Mutations in a minibinder against a MraZ domain-containing protein

The target is a MraZ domain-containing protein from Bryobacterales, possibly a single domain of it.

Target sequence: MQERPANTAAIQRAPRGTYPARLDAGGRLKMPAKYVEHLQNIEDKSLYATIFNGLPRIFTNGSWERNLARLDNDPALKKRIAFYCDSVGGDVELDKQDRLTLPPRLREEAKLGEQTLRLRFYQDIITLYPESVYESECAEVRSTMEADQQRASSMGMGIDL

Starting binder sequence: MMTRRERLEARLARLERRAAAISAEEDRYQRNIQSPNDIELAQAFLRATERADRVWRRQQAVRRQLA

Co-folded model of the target and the binder:
């Protein structure tokens, strides 16, 4: 189902920025309070954890279904992606202290042991970055940022500056 | 006075209260992380998660004895 921005009631903003987390020995992590507050405002509160593009990610069910629907014109690919993601992932739930357990197969496949993570919530997807991976992605993005912002300006971003 | 089961249940209840207190502490630190002291708050949060993990392992040990 597509979001209808022009006719939607007041839109609750997803949290911006990143938050630290720690994956413990049992594969549990504490979800940031601001993420939990945002998730309380989503109609379908189900969460799905998997690996996508080499990183562990937690999707709201709506974001997962929206992403799969982008493959509707290639049903064989859609089926293979869904099968793989199910094979390493699964549904996850928050407990009373707002912790969740990553599926053991996900932790094995992503080579996730006990460690510090950086969490980013973007488009209703939580990405779990090992610290070194996050730093590498930051460096890569910064290396092109001047050109990227110039292109964004040519498309109208920042017109009020 | 108290049976073994009652002592284990009392210990589990104390551990659950400690876990809830740590969870509230974690939430407080995280809510303020985008302040000028983000590094200190991030470290405080991470230390609290380590304490929460230790309490959780003790809870699991007590639950196994009650099973």
């Amino acid at each position: 189902m597509q979001e209808r921005p022009a006719n939607t009631a007041a839109i609750q903003r997803a949290p911006r920025g990143t938050y630290p987390a720690r994956l413990d020995a049992g594969g549990r992590l504490k979800m940031p309070a601001k993420y939990v507050e945002h998730l309380q405002n989503i109609e379908d509160k189900s969460l799905y954890a998997t690996i996508f593009n080499g990183l562990p990610r937690i999707f709201t069910n709506g974001s997962w279904e929206r992403n799969l629907a982008r493959l509707d014109n290639d049903p064989a690919l859609k089926k293979r992606i869904a099968f793989y993601c199910d094979s390493v992932g699964g549904d996850v739930e928050l407990d009373k202290q707002d912790r969740l357990t990553l599926p053991p197969r996900l932790r094995e496949e992503a080579k996730l042991g006990e460690q510090t993570l950086r969490l980013r919530f973007y488009q209703d997807i939580i990405t779990l970055y090992p610290e070194s991976v996050y730093e590498s992605e930051c460096a890569e993005v910064r290396s092109t940022m001047e050109a990227d912002q110039q292109r964004a300006s040519s498309m109208g971003m920042g017109i009020d500056l | 006075m108290m049976t073994r089961r009652e002592r284990l249940e009392a210990r589990l209840a104390r551990l659950e209260r400690r876990a809830a207190a740590i969870s509230a502490e974690e939430d407080r630190y995280q809510r303020n992380i985008q302040s000028p002291n983000d590094i200190e708050l991030a470290q405080a949060f991470l230390r609290a998660t380590e304490r929460a993990d230790r309490v959780w392992r003790r809870q699991q040990a007590v639950r196994r004895q009650l099973a």

All structures are computed, and every statement about binding rests on a prediction rather than a measurement.

F45W yields a binder predicted to grip the target less firmly than the starting design, which is the incumbent. In the binder's second helix, F45 rests against target P20 and K30. The tryptophan mutant cannot be placed reliably, which suggests that the larger ring is awkward here.

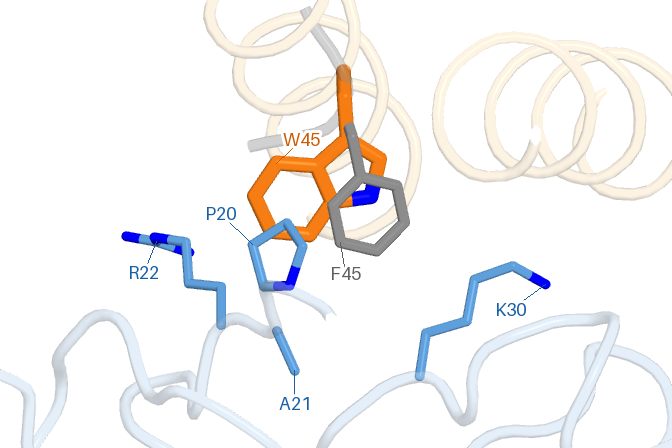
F45W beside target P20, A21, R22 and K30, with the old side chain in gray, the new one in orange and target residues in blue. These views use one predicted model apiece and draw its polar contacts as dashes; the text goes by what most predictions agree on, which may be fewer bonds.

With F45W and E50D in place, predicted engagement is worse than for the incumbent. W45 lies against target P20, A21, R22 and T116 but leaves K30, and the shorter D50 gives up the glutamate's contact with target R22. Binder D53 gains a salt bridge to target R28, while binder Q30 and R31 release target A33. The interface appears to shift rather than tighten.

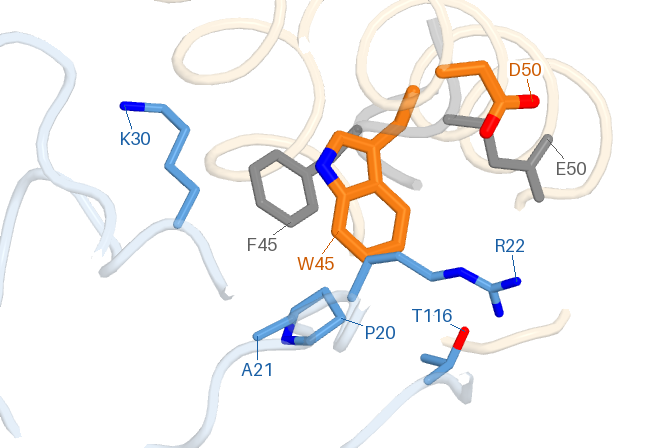
F45W and E50D with target P20, A21, R22, K30 and T116.

Predicted binding after D27G and E50Y deteriorates sharply, and the model finds no dependable arrangement. Glycine removes a salt bridge from the binder's first helix to target K30 and may also destabilize that helix. The tyrosine replaces a contact with target R22, but its own effect cannot be separated.

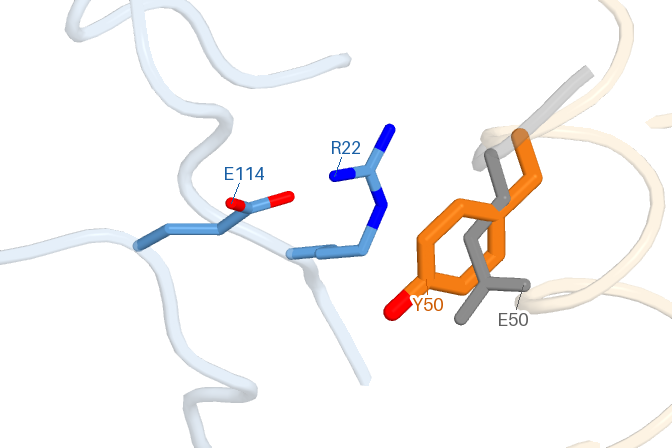
E50Y with target R22 and E114.

With E50Q, the binder is expected to bind about as before. Glutamine lies against target R22 as glutamate does, so a negative charge seems unnecessary here. Binder T49 gains hydrogen bonds to R22 and binder E26 a salt bridge to target K30, without a net benefit. The starting design remains the incumbent.

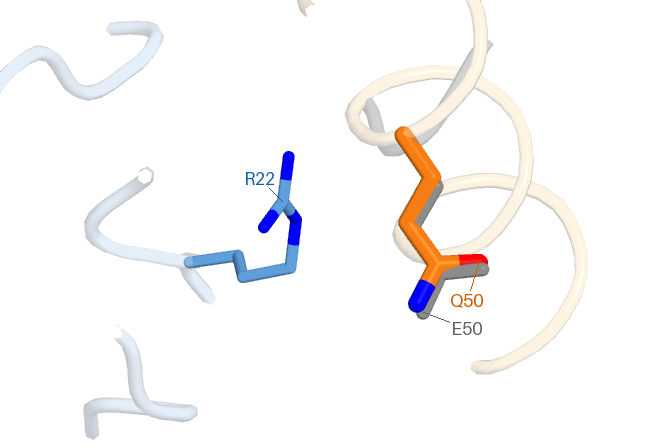
E50Q with target R22.

The combination of E26D, R31W and A52Q greatly underperforms the incumbent in predicted binding and has no reliable placement. In the incumbent, E26 lies along target K30 and pairs with R99, while R31 touches target A33 and pairs with E37. A52 only grazes target R99. Shortening the acid and removing the arginine could each cost a salt bridge.

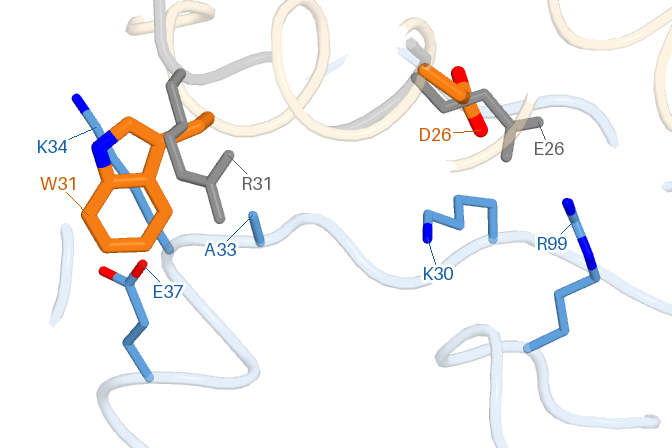
R31W and E26D, laid onto the incumbent's pose, with target K30, A33, K34, E37 and R99.

S23D, E40A and L46M yield a binder predicted to grip far less firmly, and its position is uncertain. Binder S23 normally hydrogen-bonds to target K30 and touches Q97, and L46 covers target P20, A21, R22 and T116. E40 has no lasting contact, so the other mutations are likelier causes.

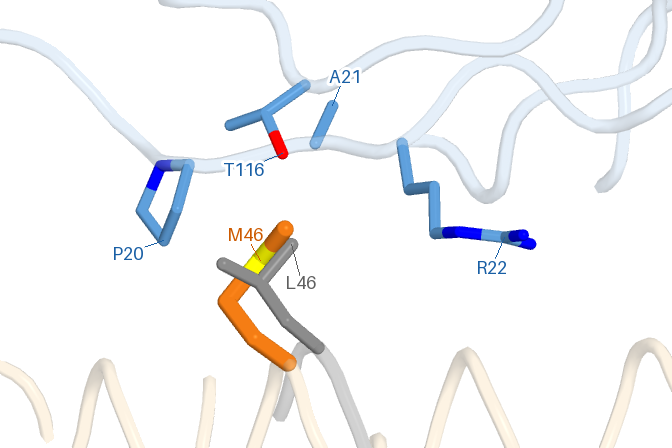
L46M with target P20, A21, R22 and T116.

With A19F in place, the target is predicted to be engaged less well. Binder A19, in the first helix, only brushes target Q97. The mutant has no trustworthy model of the complex, so contacts do not explain the decline.

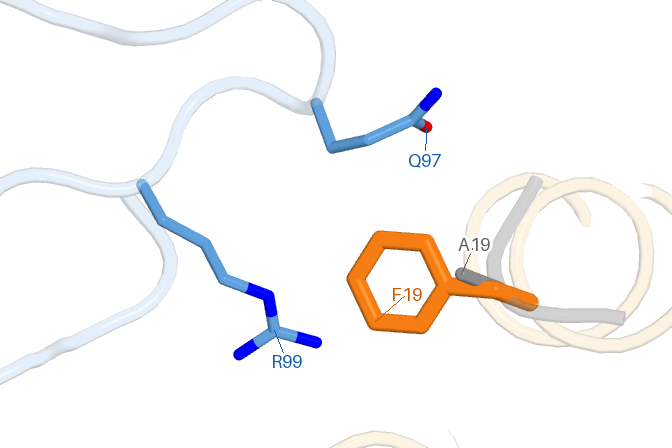
A19F with target Q97 and R99.

Predicted binding improves after A42E. The alanine in the binder's second helix scarcely reaches target P20, whereas glutamate lies against it and forms a salt bridge with target R118. Its length probably lets it cover the proline while delivering a complementary charge. Binder S23 also gains a hydrogen bond to the target Q97 backbone, and binder I33 meets target Y19. This mutant becomes the incumbent.

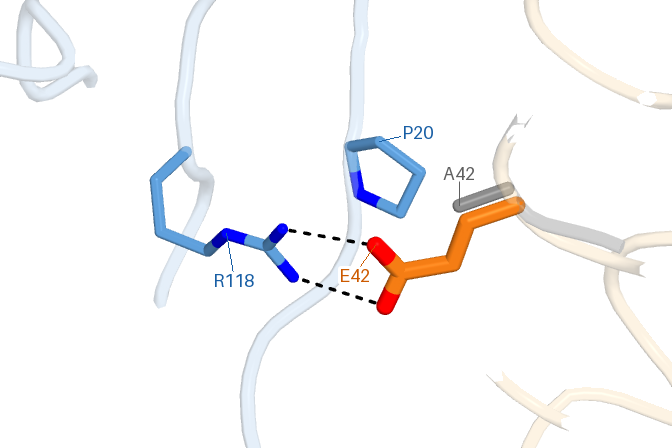
A42E with target P20 and R118.

Once A20Y, Q30R and L46N are introduced, the binder is expected to bind far more loosely, with no settled orientation. Binder Q30 had touched target P32 and hydrogen-bonded to the A33 backbone, L46 had covered target P20, A21 and T116, and A20 had only skimmed target Q97. Arginine near the target's lysines and a polar replacement for leucine are both plausible liabilities.

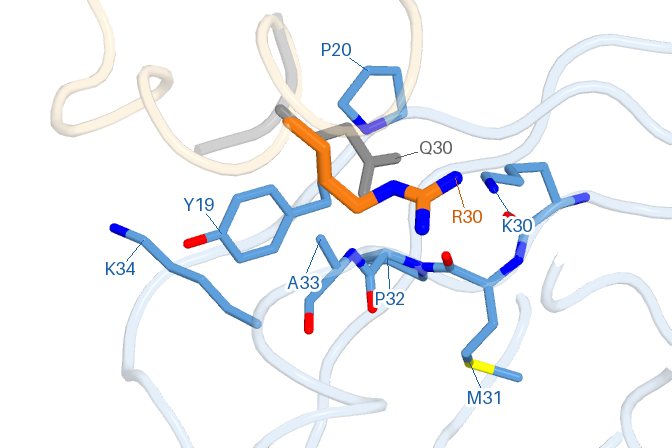
Q30R, laid onto the incumbent's pose, with target Y19, P20, K30, P32, A33 and K34.

The pair E26D and E42F falls far below the incumbent in predicted binding and cannot be positioned with confidence. Phenylalanine cannot keep the salt bridge to target R118, and the shorter aspartate may not reach target R99. Both charge pairs are thus at risk together.

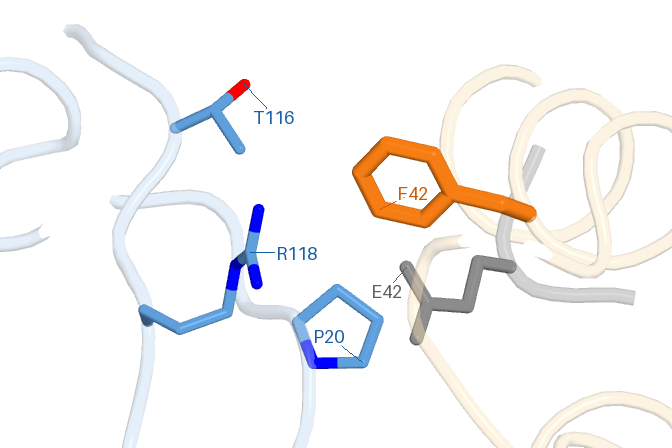
E42F with target P20, T116 and R118.

R31K, E42L and A52Y yield a binder with a much weaker predicted grip. L42 still rests on target P20 but has no bridge to R118, and K31 loses the arginine's contacts with target A33 and E37. Y52 reaches target Q97 and R99, while binder S23 loses its bond to the Q97 backbone. Covering the proline seems insufficient at position 42, although the other mutations may contribute.

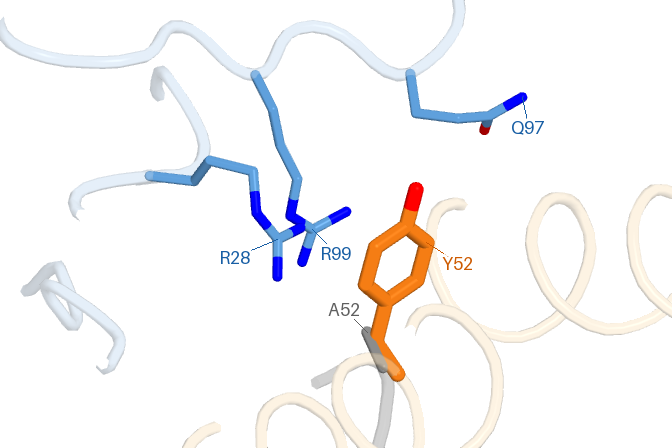
A52Y with target R28, Q97 and R99.

With E50Y and D53E in place, predicted engagement is better than for the incumbent. Y50 lies against target R22, which E50 only grazes in the incumbent. The longer E53 forms a salt bridge with R22 and a hydrogen bond to the target A25 backbone, though it remains near the acidic D24 and E114. Binder T49 also gains hydrogen bonds to R22, while binder I33 loses target Y19 and L46 loses P20. Surrounding the arginine with a ring, an acid and a hydroxyl plausibly explains the gain. Both mutations are carried forward.

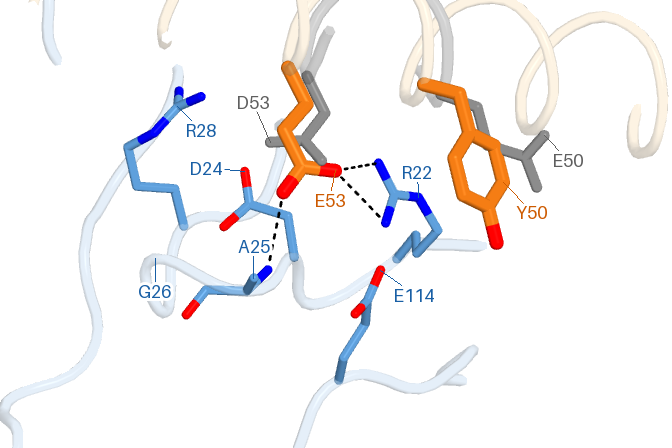
D53E and E50Y with target R22, D24, A25, G26, R28 and E114.

Predicted binding improves after Q30T, R31D and R58Q. Binder T30 keeps the contact with target P32 and the hydrogen bond to the A33 backbone, and adds contact with target Y19. D31 gives up the salt bridge to target E37 and only brushes A33 and K34, so that bridge appears dispensable in this setting. Binder position 58 has no stable contact before or after. The compact threonine may fit better, but no mutant isolates it, and the triple mutant becomes the incumbent.

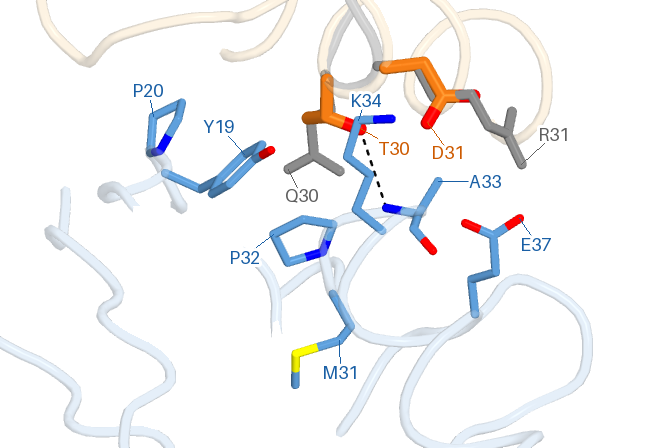
Q30T and R31D with target Y19, P20, P32, A33, K34 and E37.

Once E42Q, T49S and Y50R are introduced, the binder is expected to bind more loosely. Q42 loses the bridge to target R118 and hardly meets P20. S49 retains a hydrogen bond to target R22 but not the one from the binder backbone, and R50 sets a positive charge beside that arginine. Binder T30 also releases target P32 and A33. A poorer charge match is a likely cause.

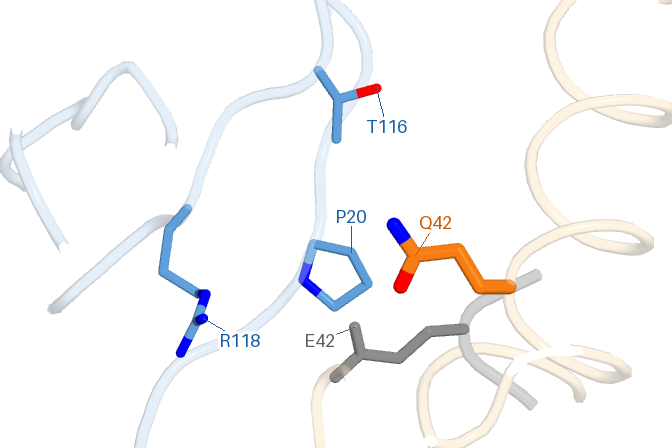
E42Q with target P20, T116 and R118.

The pair T30Y and F45I underperforms the incumbent in predicted binding. Binder Y30 spreads over target Y19, P20 and P32, and its hydrogen bond moves from the A33 backbone to that of P20. I45 loses target K30 and only skims P20, and binder T49 loses its hydrogen bonds to target R22. The branched isoleucine probably cannot replace the phenyl ring's flat surface.

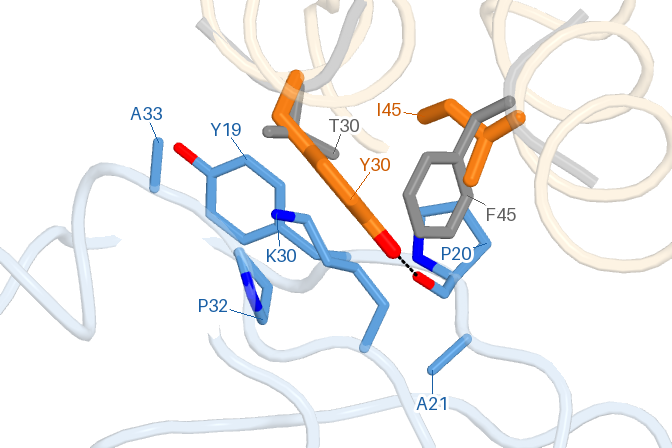
T30Y and F45I with target Y19, P20, A21, K30, P32 and A33.

T49E yields a binder predicted to grip less firmly. Glutamate touches target R22 and forms a salt bridge with R99, but the threonine's hydrogen bonds to R22 disappear, as does the bond from binder T30 to the target A33 backbone. Binder Y50 picks up a hydrogen bond to R22. The new interactions apparently do not repay the loss of the small hydroxyl side chain's fit.

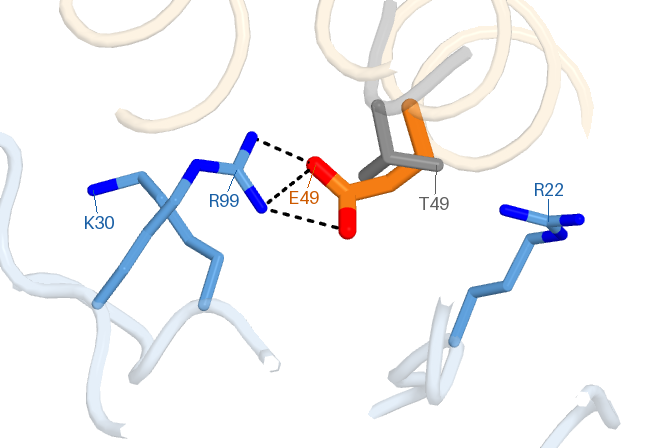
T49E with target R22, K30 and R99.

With E16D, A20K and F45L in place, predicted engagement is far worse. Binder D16 loses a marginal contact with target K96 and Q97, and K20 only brushes Q97, as alanine does. L45 keeps target P20 but loses K30. That is the clearest contact change, though the added lysine may also be unwelcome on this basic surface.

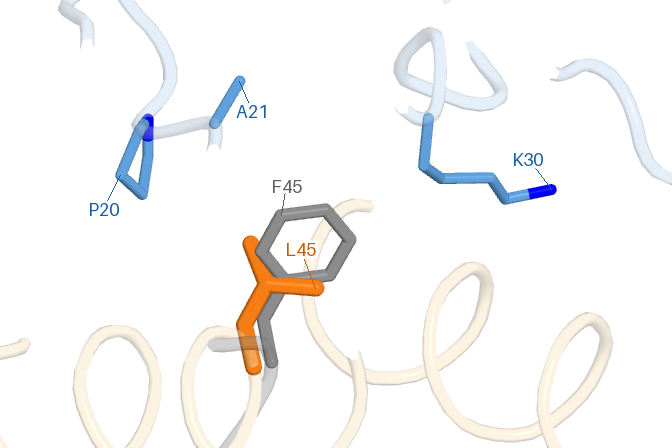
F45L with target P20, A21 and K30.

Predicted binding remains comparable after A19Y. The binder's tyrosine hydrogen-bonds to target R28 and R99 and lies against Q97 and R99, and binder S23 adds a hydrogen bond to Q97. The hydroxyl may explain why this ring is tolerated where phenylalanine is not, although the backgrounds differ. The extra contacts bring no clear gain, and the incumbent stays.

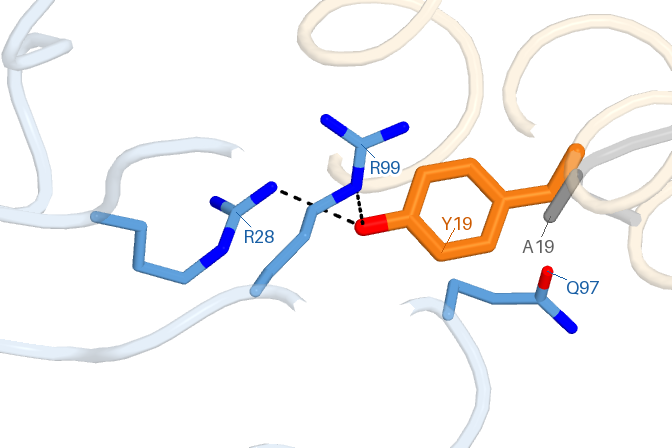
A19Y with target R28, Q97 and R99.

Once S23L, E26D and D31N are introduced, the binder is expected to bind far more loosely and has no reliable placement. Leucine lacks the hydroxyl with which binder S23 hydrogen-bonds at target K30 and Q97, while D31 has little contact to lose. Every mutant carrying E26D fares very poorly, consistent with a need for glutamate's reach to target R99, but that mutation is never tested alone.

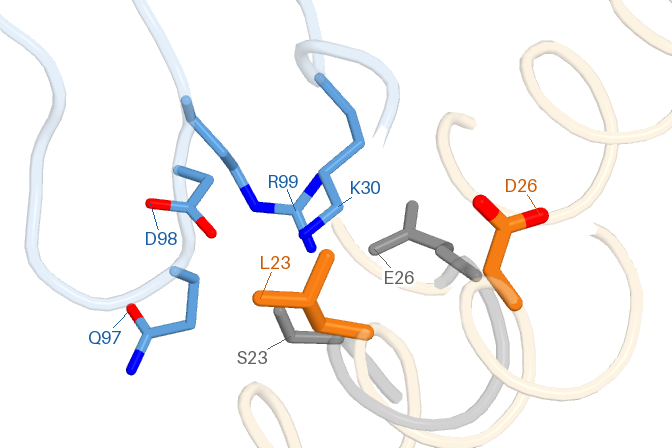
S23L and E26D, laid onto the incumbent's pose, with target K30, Q97, D98 and R99.

The best design overall carries Q30T, R31D, A42E, E50Y, D53E and R58Q. Its predicted binding is far better than that of the starting design, and its interface is modelled with confidence.

Final binder sequence: MMTRRERLEARLARLERRAAAISAEEDRYTDNIQSPNDIELEQAFLRATYRAERVWRQQQAVRRQLA

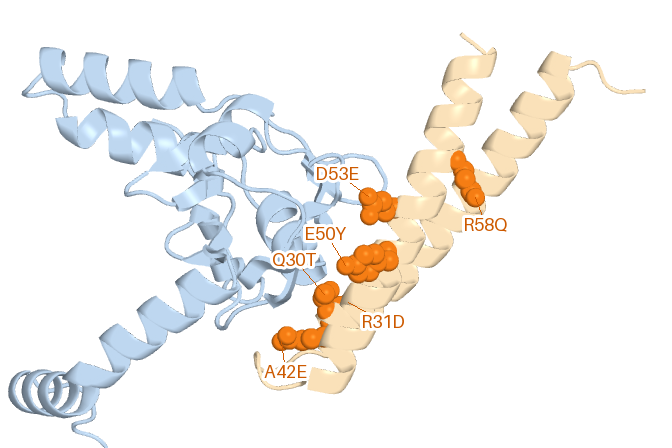
The whole final complex, with the target in pale blue, the binder in pale orange and side chains that differ from the start as orange spheres.

The predictions favor a binder that meets this target's basic residues with acids of sufficient reach. The best-supported case is glutamate at binder position 42, which covers target P20 and pairs with R118. In the first helix, the favored design keeps E26 for target R99, D27 for K30, and a small S23 that hydrogen-bonds to K30 and the Q97 backbone. Around target R22, the predictions favor the binder's T49, Y50 and E53 together.

The favored nonpolar contacts center on target Y19, P20 and P32, met by binder T30, I33 and F45, with binder L46 on target T116 and W56 on R28. Position 45 appears to need phenylalanine, since every mutant with tryptophan, isoleucine or leucine there is predicted to bind less well. Mutants that remove the charge at binder position 42, shorten E26, replace S23 or L46, or put arginine beside target R22 are also disfavored, although these mutations come only in combinations. Additional contacts alone are no guide, as A19Y brings no predicted gain and T49E lowers predicted binding despite a new salt bridge.